# Mutating a minibinder against a putative Cyanobium pili assembly chaperone

The target was a putative Gram-negative pili assembly chaperone from an unclassified Cyanobium, or possibly one domain of it.

Target sequence: MGSERPCVSLCSESLLGSLCREADRLWQRCRSLAGALERCMDPHLRARLSAELADLQRRRGELERLARAWHRRGGLDPLLLAFLAEISSRSIGRGVGEAL

Starting binder: SEEAREIIKLLLEYLKAKLKRKRGFRKSRAYRFIKKMIRRIERMVEDENISEETMERILEILALIDEIFDRWLEEDEQ

The predicted pose of the binder on its target:
């Protein structure tokens, strides 16, 4: 208890903050799918994993574009928007989009 | 309020100590981004006229940073 950070569980979470947390979960899932694709040899499973990863990456791109567009407009917390853009643009690992 | 400001300062010192322990990651993109965010928040907190709404957002951001910090640094080193 004494070595723990101060309690922050009482602070309210904004809608934009919730979106950042969702974007972080999305990033984690994309990394998991990318890792599974590196190990998977079954053509049917690979096709399904690739399709899901492509869909999630499209969602991440939408979130990044949203964050950057709203940052230019103003009116929303610029620090949280910067965070959302950073989360949505984080690399999900080697091999994504590396088909020759 | 002065209570919120003091909590923010305590969280900032806690996170700066974490940055110091993780100095081996100082070249990672995540480390540099988090350090920049912390420095920006430090400057904002020095403003005597900071609004309660802004302090609420800062508390939210600091909590988010603490939640993701170790995980992001380890993933960047992959």
């Amino acid at each position: 208890m004494g070595s723990e950070r101060p309690c922050v569980s009482l602070c309210s979470e904004s809608l934009l903050g919730s979106l950042c947390r969702e974007a972080d979960r999305l990033w984690q899932r994309c990394r998991s799918l990318a890792g599974a694709l590196e190990r998977c040899m079954d053509p049917h499973l690979r096709a399904r994993l690739s399709a899901e990863l492509a869909d999630l990456q499209r969602r991440r791109g939408e979130l990044e574009r949203l964050a950057r567009a709203w940052h230019r407009r103003g009116g929303l917390d610029p620090l949280l928007l910067a965070f959302l853009a950073e989360i949505s643009s984080r690399s999900i690992g080697r091999g994504v989009g590396e088909a020759l | 309020s002065e209570e919120a400001r003091e909590i923010i300062k305590l969280l900032l010192e806690y996170l700066k100590a974490k940055l110091k322990r993780k100095r081996g990651f100082r070249k990672s993109r995540a480390y540099r981004f988090i350090k920049k965010m912390i420095r920006r928040i430090e400057r904002m907190v020095e403003d005597e006229n900071i609004s309660e709404e802004t302090m609420e957002r800062i508390l939210e951001i600091l909590a988010l940073i603490d939640e993701i910090f170790d995980r992001w640094l380890e993933e960047d080193e992959q």

Every structure and binding outcome here was predicted, not measured.

## E60H/L64Y/I68N

In the starting binder, our first template, E60 hydrogen-bonded to the target's S14, L64 lay against its C20, R21 and F83, and I68 also touched F83. In the predictions, E60H/L64Y/I68N appeared to compromise binding severely. No reliable pose emerged, and the blame could not be assigned to one mutation.

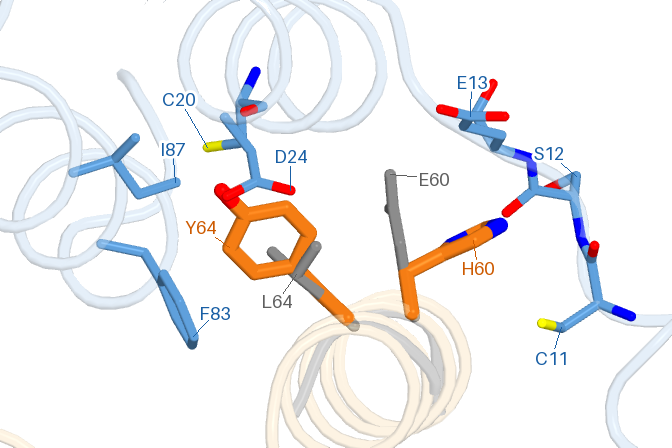
E60H and L64Y overlaid near target E13, C20 and F83, with old side chains gray, new ones orange and target residues blue. Here and below, any dashes link polar atoms that lie close in one sampled model; some don't hold up in repeat predictions, and the text doesn't count them.

## L11A/F33Y/L64Y

The binder's L11 touched target P6 and V8, F33 met F83 and E86, and L64 covered C20, R21 and F83. With L11A/F33Y/L64Y, binding was likely to be much poorer. Again the complex could not be modelled confidently. Both designs contained L64Y, making it a suspect, but it was never tested alone.

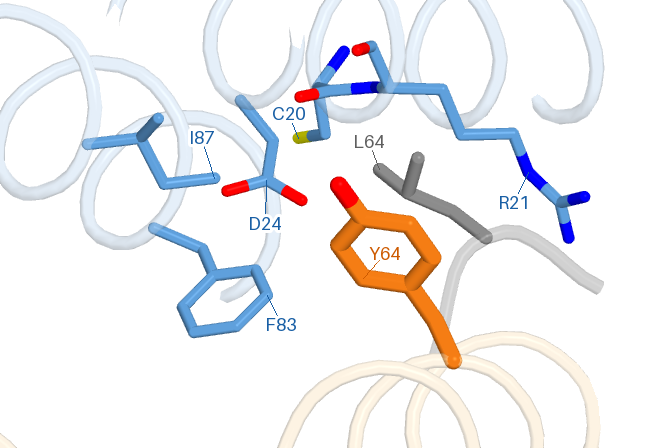
L64Y beside target C20, R21 and F83.

## I65D

I65, on the binder's third helix, rested against target F83. Predicted binding after I65D deteriorated sharply, leaving no trustworthy pose. Burying a carboxylate against a phenyl ring probably cost hydration with nothing gained in return.

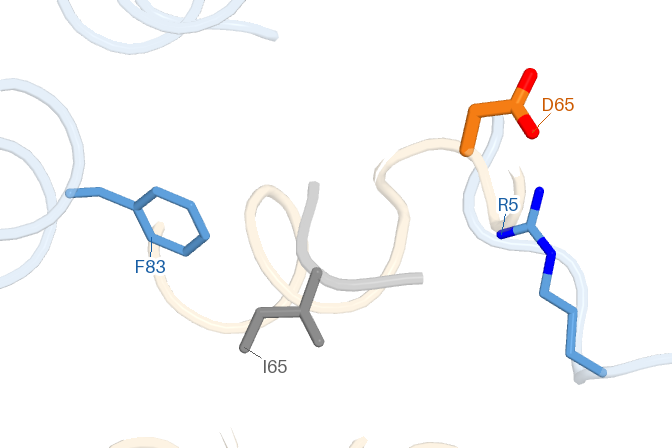
I65D overlaid near target R5 and F83.

## I61V/E75A

The binder's I61 sat against target L79, L80 and F83, while E75 touched W27 and formed a salt bridge with R31. In the models, I61V/E75A appeared to boost binding greatly, and this design became the template.

V61 kept the same partners, and A75 retained W27 but lost the salt bridge. Smaller side chains may have let the helix settle better, though the contacts do not explain the gain or show which mutation supplied it.

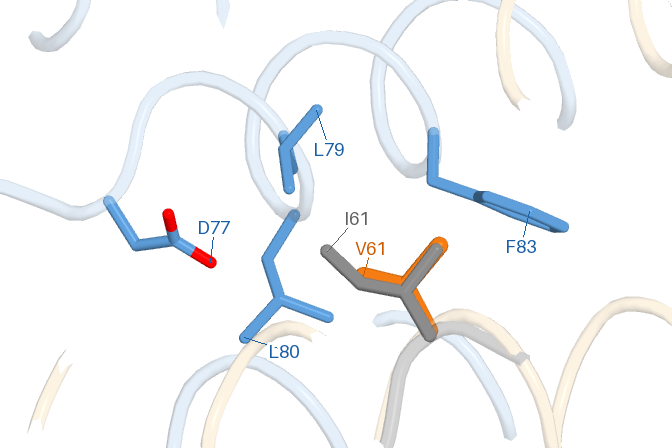
I61V with target L79, L80 and F83.

## R29L

On the binder's second helix, R29 made a salt bridge with target E86 and a hydrogen bond to S89. With R29L, binding was likely to be poorer. Leucine can form neither interaction and found no lasting partner. The binder's F33 also lost target A82, and its W72 lost F83, suggesting that the arginine helped seat other residues.

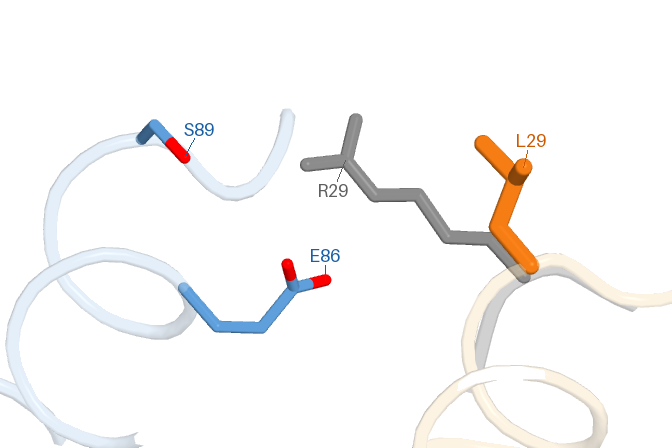
R29L near target E86 and S89.

## F33I/R57H

The binder's F33 lay across target A82, F83 and E86, and R57 leaned on D77. Predicted binding after F33I/R57H deteriorated substantially. I33 kept those neighbors, but H57 had no consistent partner, and the binder shifted, losing first-helix contacts with target R5 and P6. Either the missing ring or the shorter, mostly uncharged histidine could have been responsible.

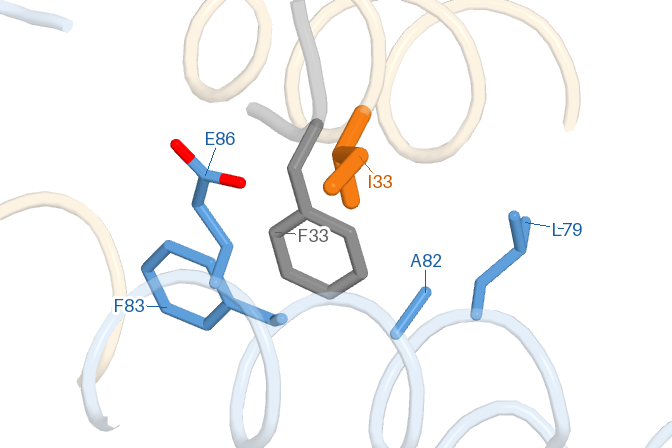
F33I overlaid with target A82, F83 and E86.

## R57K/L64W

The template's R57 touched target D77, and its L64 touched R21 and F83. Computationally, R57K/L64W appeared to be neutral, so the template stayed.

K57 preserved the D77 contact, and W64 additionally reached C20 and D24. These gains may have been offset as the binder's W72 lost its hydrogen bond to D24 and its E67 came near that like charge. Since tryptophan fitted, bulk alone seems unlikely to explain the L64Y designs.

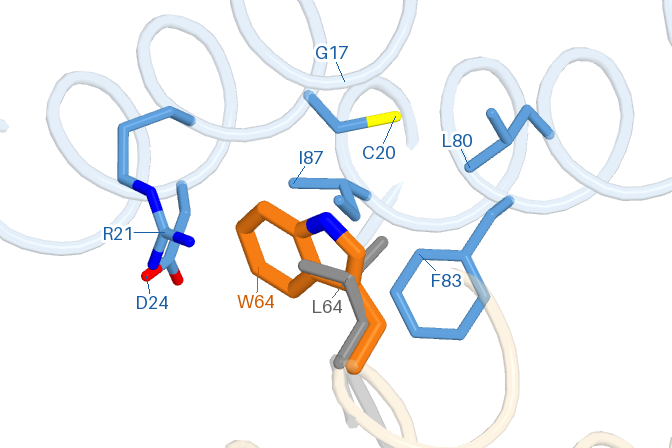
L64W among target C20, R21, D24 and F83.

## D76Q

Near the binder's C-terminus, D76 formed a salt bridge with target R90. With D76Q, binding was likely to be far poorer. The neutral glutamine held no stable contact, and the binder adopted a different pose. The charge pair probably anchored this end of the helix.

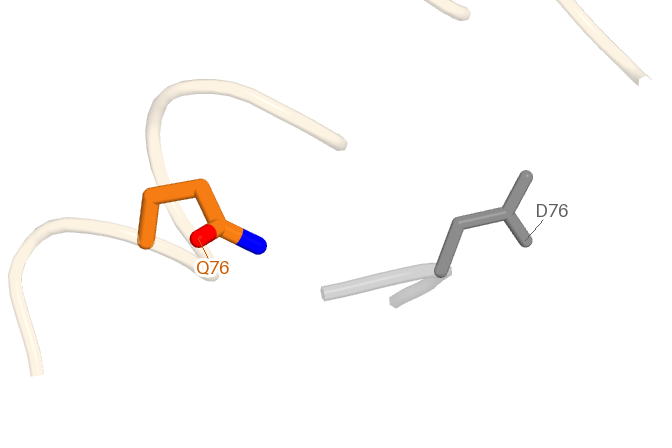
An overlay of D76Q, with no target residue close enough to draw.

## I7E

I7, on the binder's first helix, only grazed the target's L10. Predicted binding after I7E improved, and the design became the template. E7 hydrogen-bonded to both the side chain and backbone of target S9. A polar group seemed to suit this loop better, even though the binder's R29 lost its bond to S89.

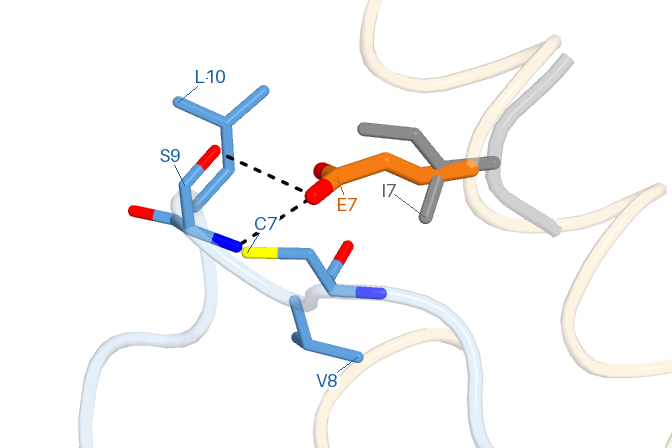
I7E beside target V8, S9 and L10.

## E60L

The binder's E60 touched target C11 and E13 and hydrogen-bonded to the side chain and backbone of S14. In the predictions, E60L appeared to compromise binding. L60 contacted only target L80, and this hydrophobic contact probably could not repay the lost hydrogen bonds.

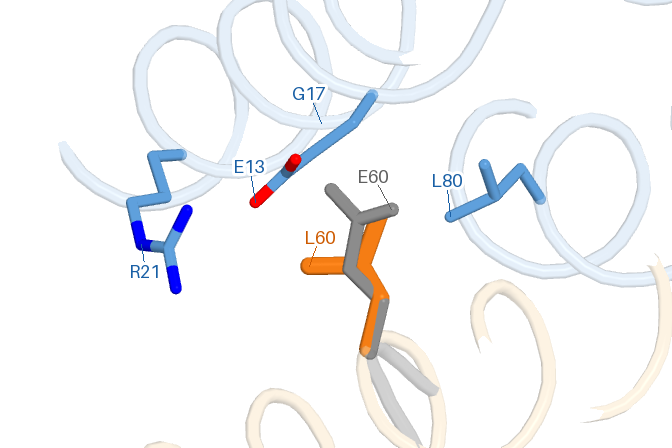
E60L overlaid near target E13, G17 and L80.

## M44Q/I65L/I68T

The binder's M44 rested on target L79, while I65 and I68 both met F83. With M44Q/I65L/I68T, binding was likely to be better, and all three entered the template.

Q44 only brushed L79, but L65 and T68 stayed on F83. Elsewhere, the binder's R29 regained target S89, M37 reached A82 and R57 reached L80, while V61 left F83. A subtle repacking may explain the gain, with no single mutation taking credit. Unlike the earlier aspartate, leucine kept position 65 hydrophobic.

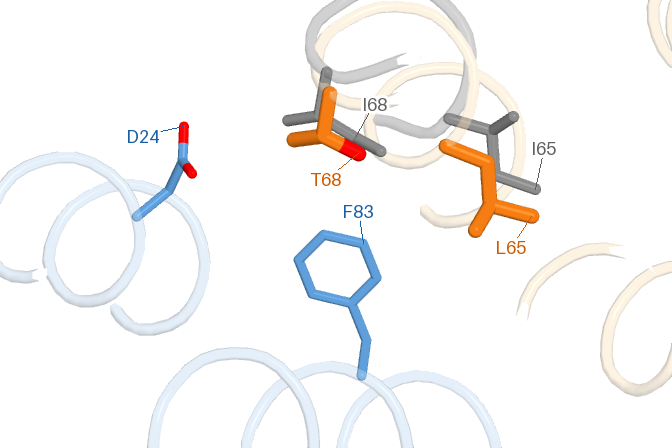
I65L and I68T near target D24 and F83.

## F33I/R40S/I58F

The binder's F33 covered target A82, F83 and E86, R40 lay against L79, and I58 skimmed L79. Predicted binding after F33I/R40S/I58F deteriorated markedly. I33 kept its partners and F58 found target L76, but S40 hardly reached the surface, and R29 lost its bond to S89. Shortening two side chains may have loosened the second helix.

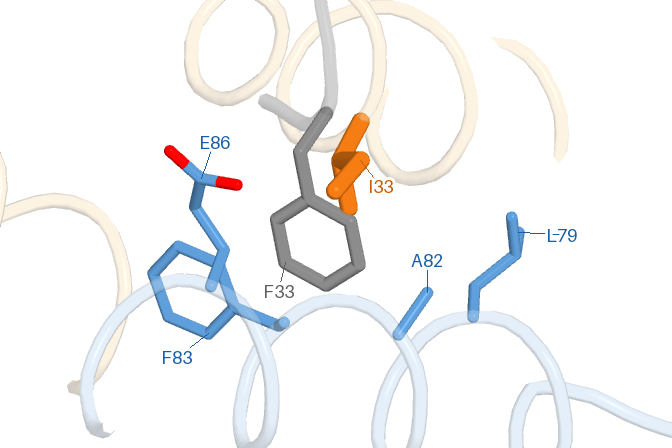
F33I overlaid with target L79, A82, F83 and E86.

## R29M/R71Q

The binder's R29 paired with target E86 and S89, while R71 formed a salt bridge with D24 and touched Q28. In the models, R29M/R71Q appeared to compromise binding heavily, and no dependable pose was found. Removing both positive partners for the target's acids was a plausible cause, consistent with R29L, though R71Q was never isolated.

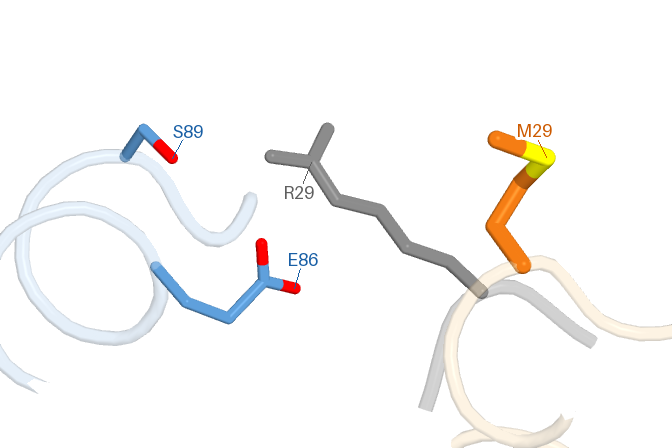
R29M overlaid near target E86 and S89.

## L64P

L64, midway along the binder's third helix, contacted target C20, R21 and F83. With L64P, binding was likely to be much poorer. P64 kept only F83, while the binder's E67 lost its salt bridge to R21 and T68 came off F83. Proline lacks a backbone NH and probably distorted the helix, as well as covering less surface than leucine or tryptophan.

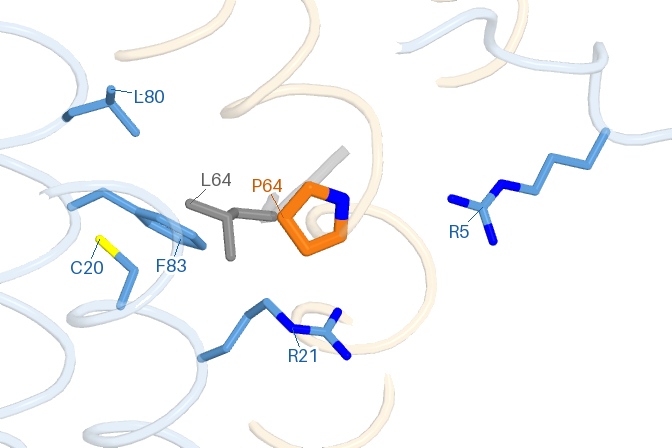
L64P near target C20, R21 and F83.

## F33V/L59W

The binder's F33 spanned target A82, F83 and E86, whereas L59 made only glancing contact with C11. Predicted binding after F33V/L59W deteriorated steeply. W59 reached target P6 and V8, but V33 retained only E86, and R29 again lost S89. Every design replacing F33 had fared much worse, hinting that phenylalanine fitted best, although each carried other mutations.

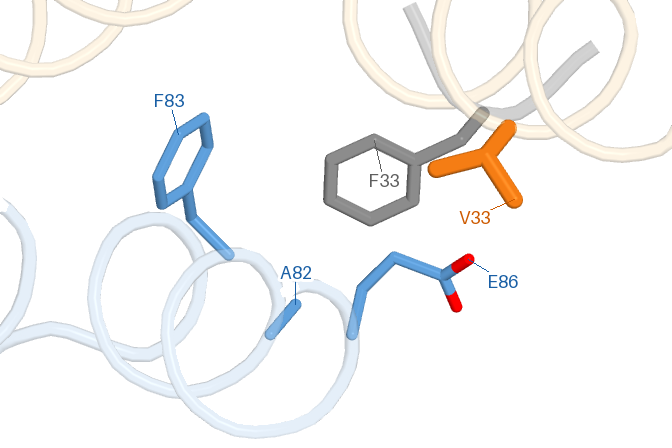
F33V with target A82, F83 and E86.

## L10R/L11F/N49G

The binder's L10 and L11 lightly touched target P6 and V8, respectively, and its loop residue N49 had no regular partner. Computationally, L10R/L11F/N49G appeared to be neutral, and the template was kept. F11 settled against P6 and V8, R10 still only grazed P6, and G49 stayed clear. Extra packing on this terminal loop seemed to add little.

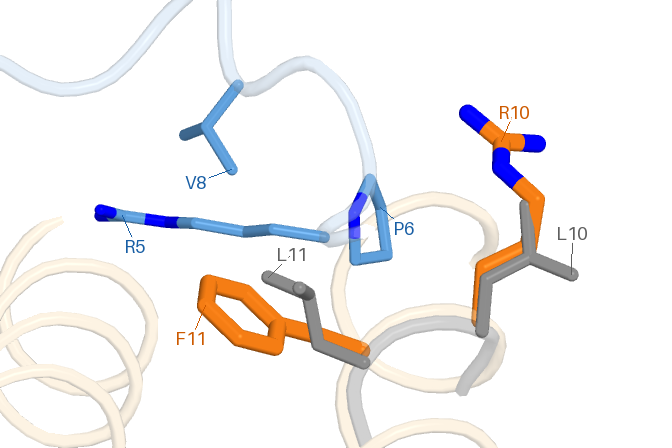
L10R and L11F near target R5, P6 and V8.

## The resulting binder

The best design carried I7E/M44Q/I61V/I65L/I68T/E75A. It had a confidently modelled interface and was predicted to bind far better than the starting binder.

Final sequence: SEEAREEIKLLLEYLKAKLKRKRGFRKSRAYRFIKKMIRRIERQVEDENISEETMERILEVLALLDETFDRWLEADEQ

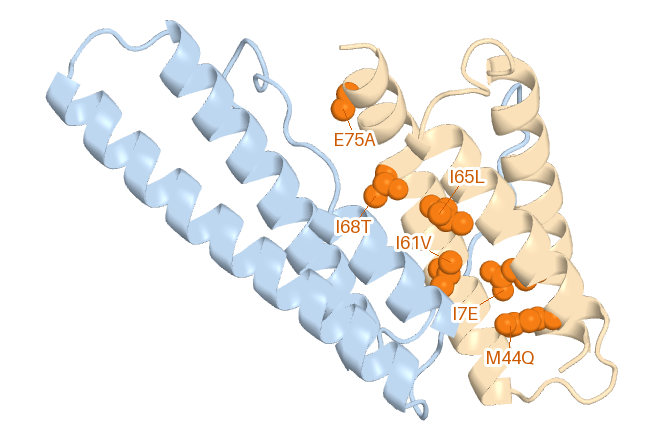
The final complex, with the target pale blue, the binder pale orange and the mutated side chains as orange spheres.

## What this target wants

The predictions favor a largely hydrophobic center over the target's L79, L80, A82 and F83, supplied by the binder's F33, M37, V61, L64, L65 and T68. Its W72 extends that cover toward target W27 and I87, beside a small A75. Position 64 accepted tryptophan when paired with K57, and either lysine or arginine at 57 reached target D77.

Around this center, the models favor specific polar partners. The binder's R29 and R71 meet target E86 and D24, its E67 and D76 meet R21 and R90, and its E7 and E60 hydrogen-bond to S9 and S14. Not every charge pair was needed, since the one to target R31 disappeared in an improved design.

The predictions argue most directly against aspartate at binder position 65, proline at 64, leucine at 29 or 60, and removing the charge at 76. Replacing F33 or placing tyrosine at 64 also looks risky, though that evidence comes only from combined mutations.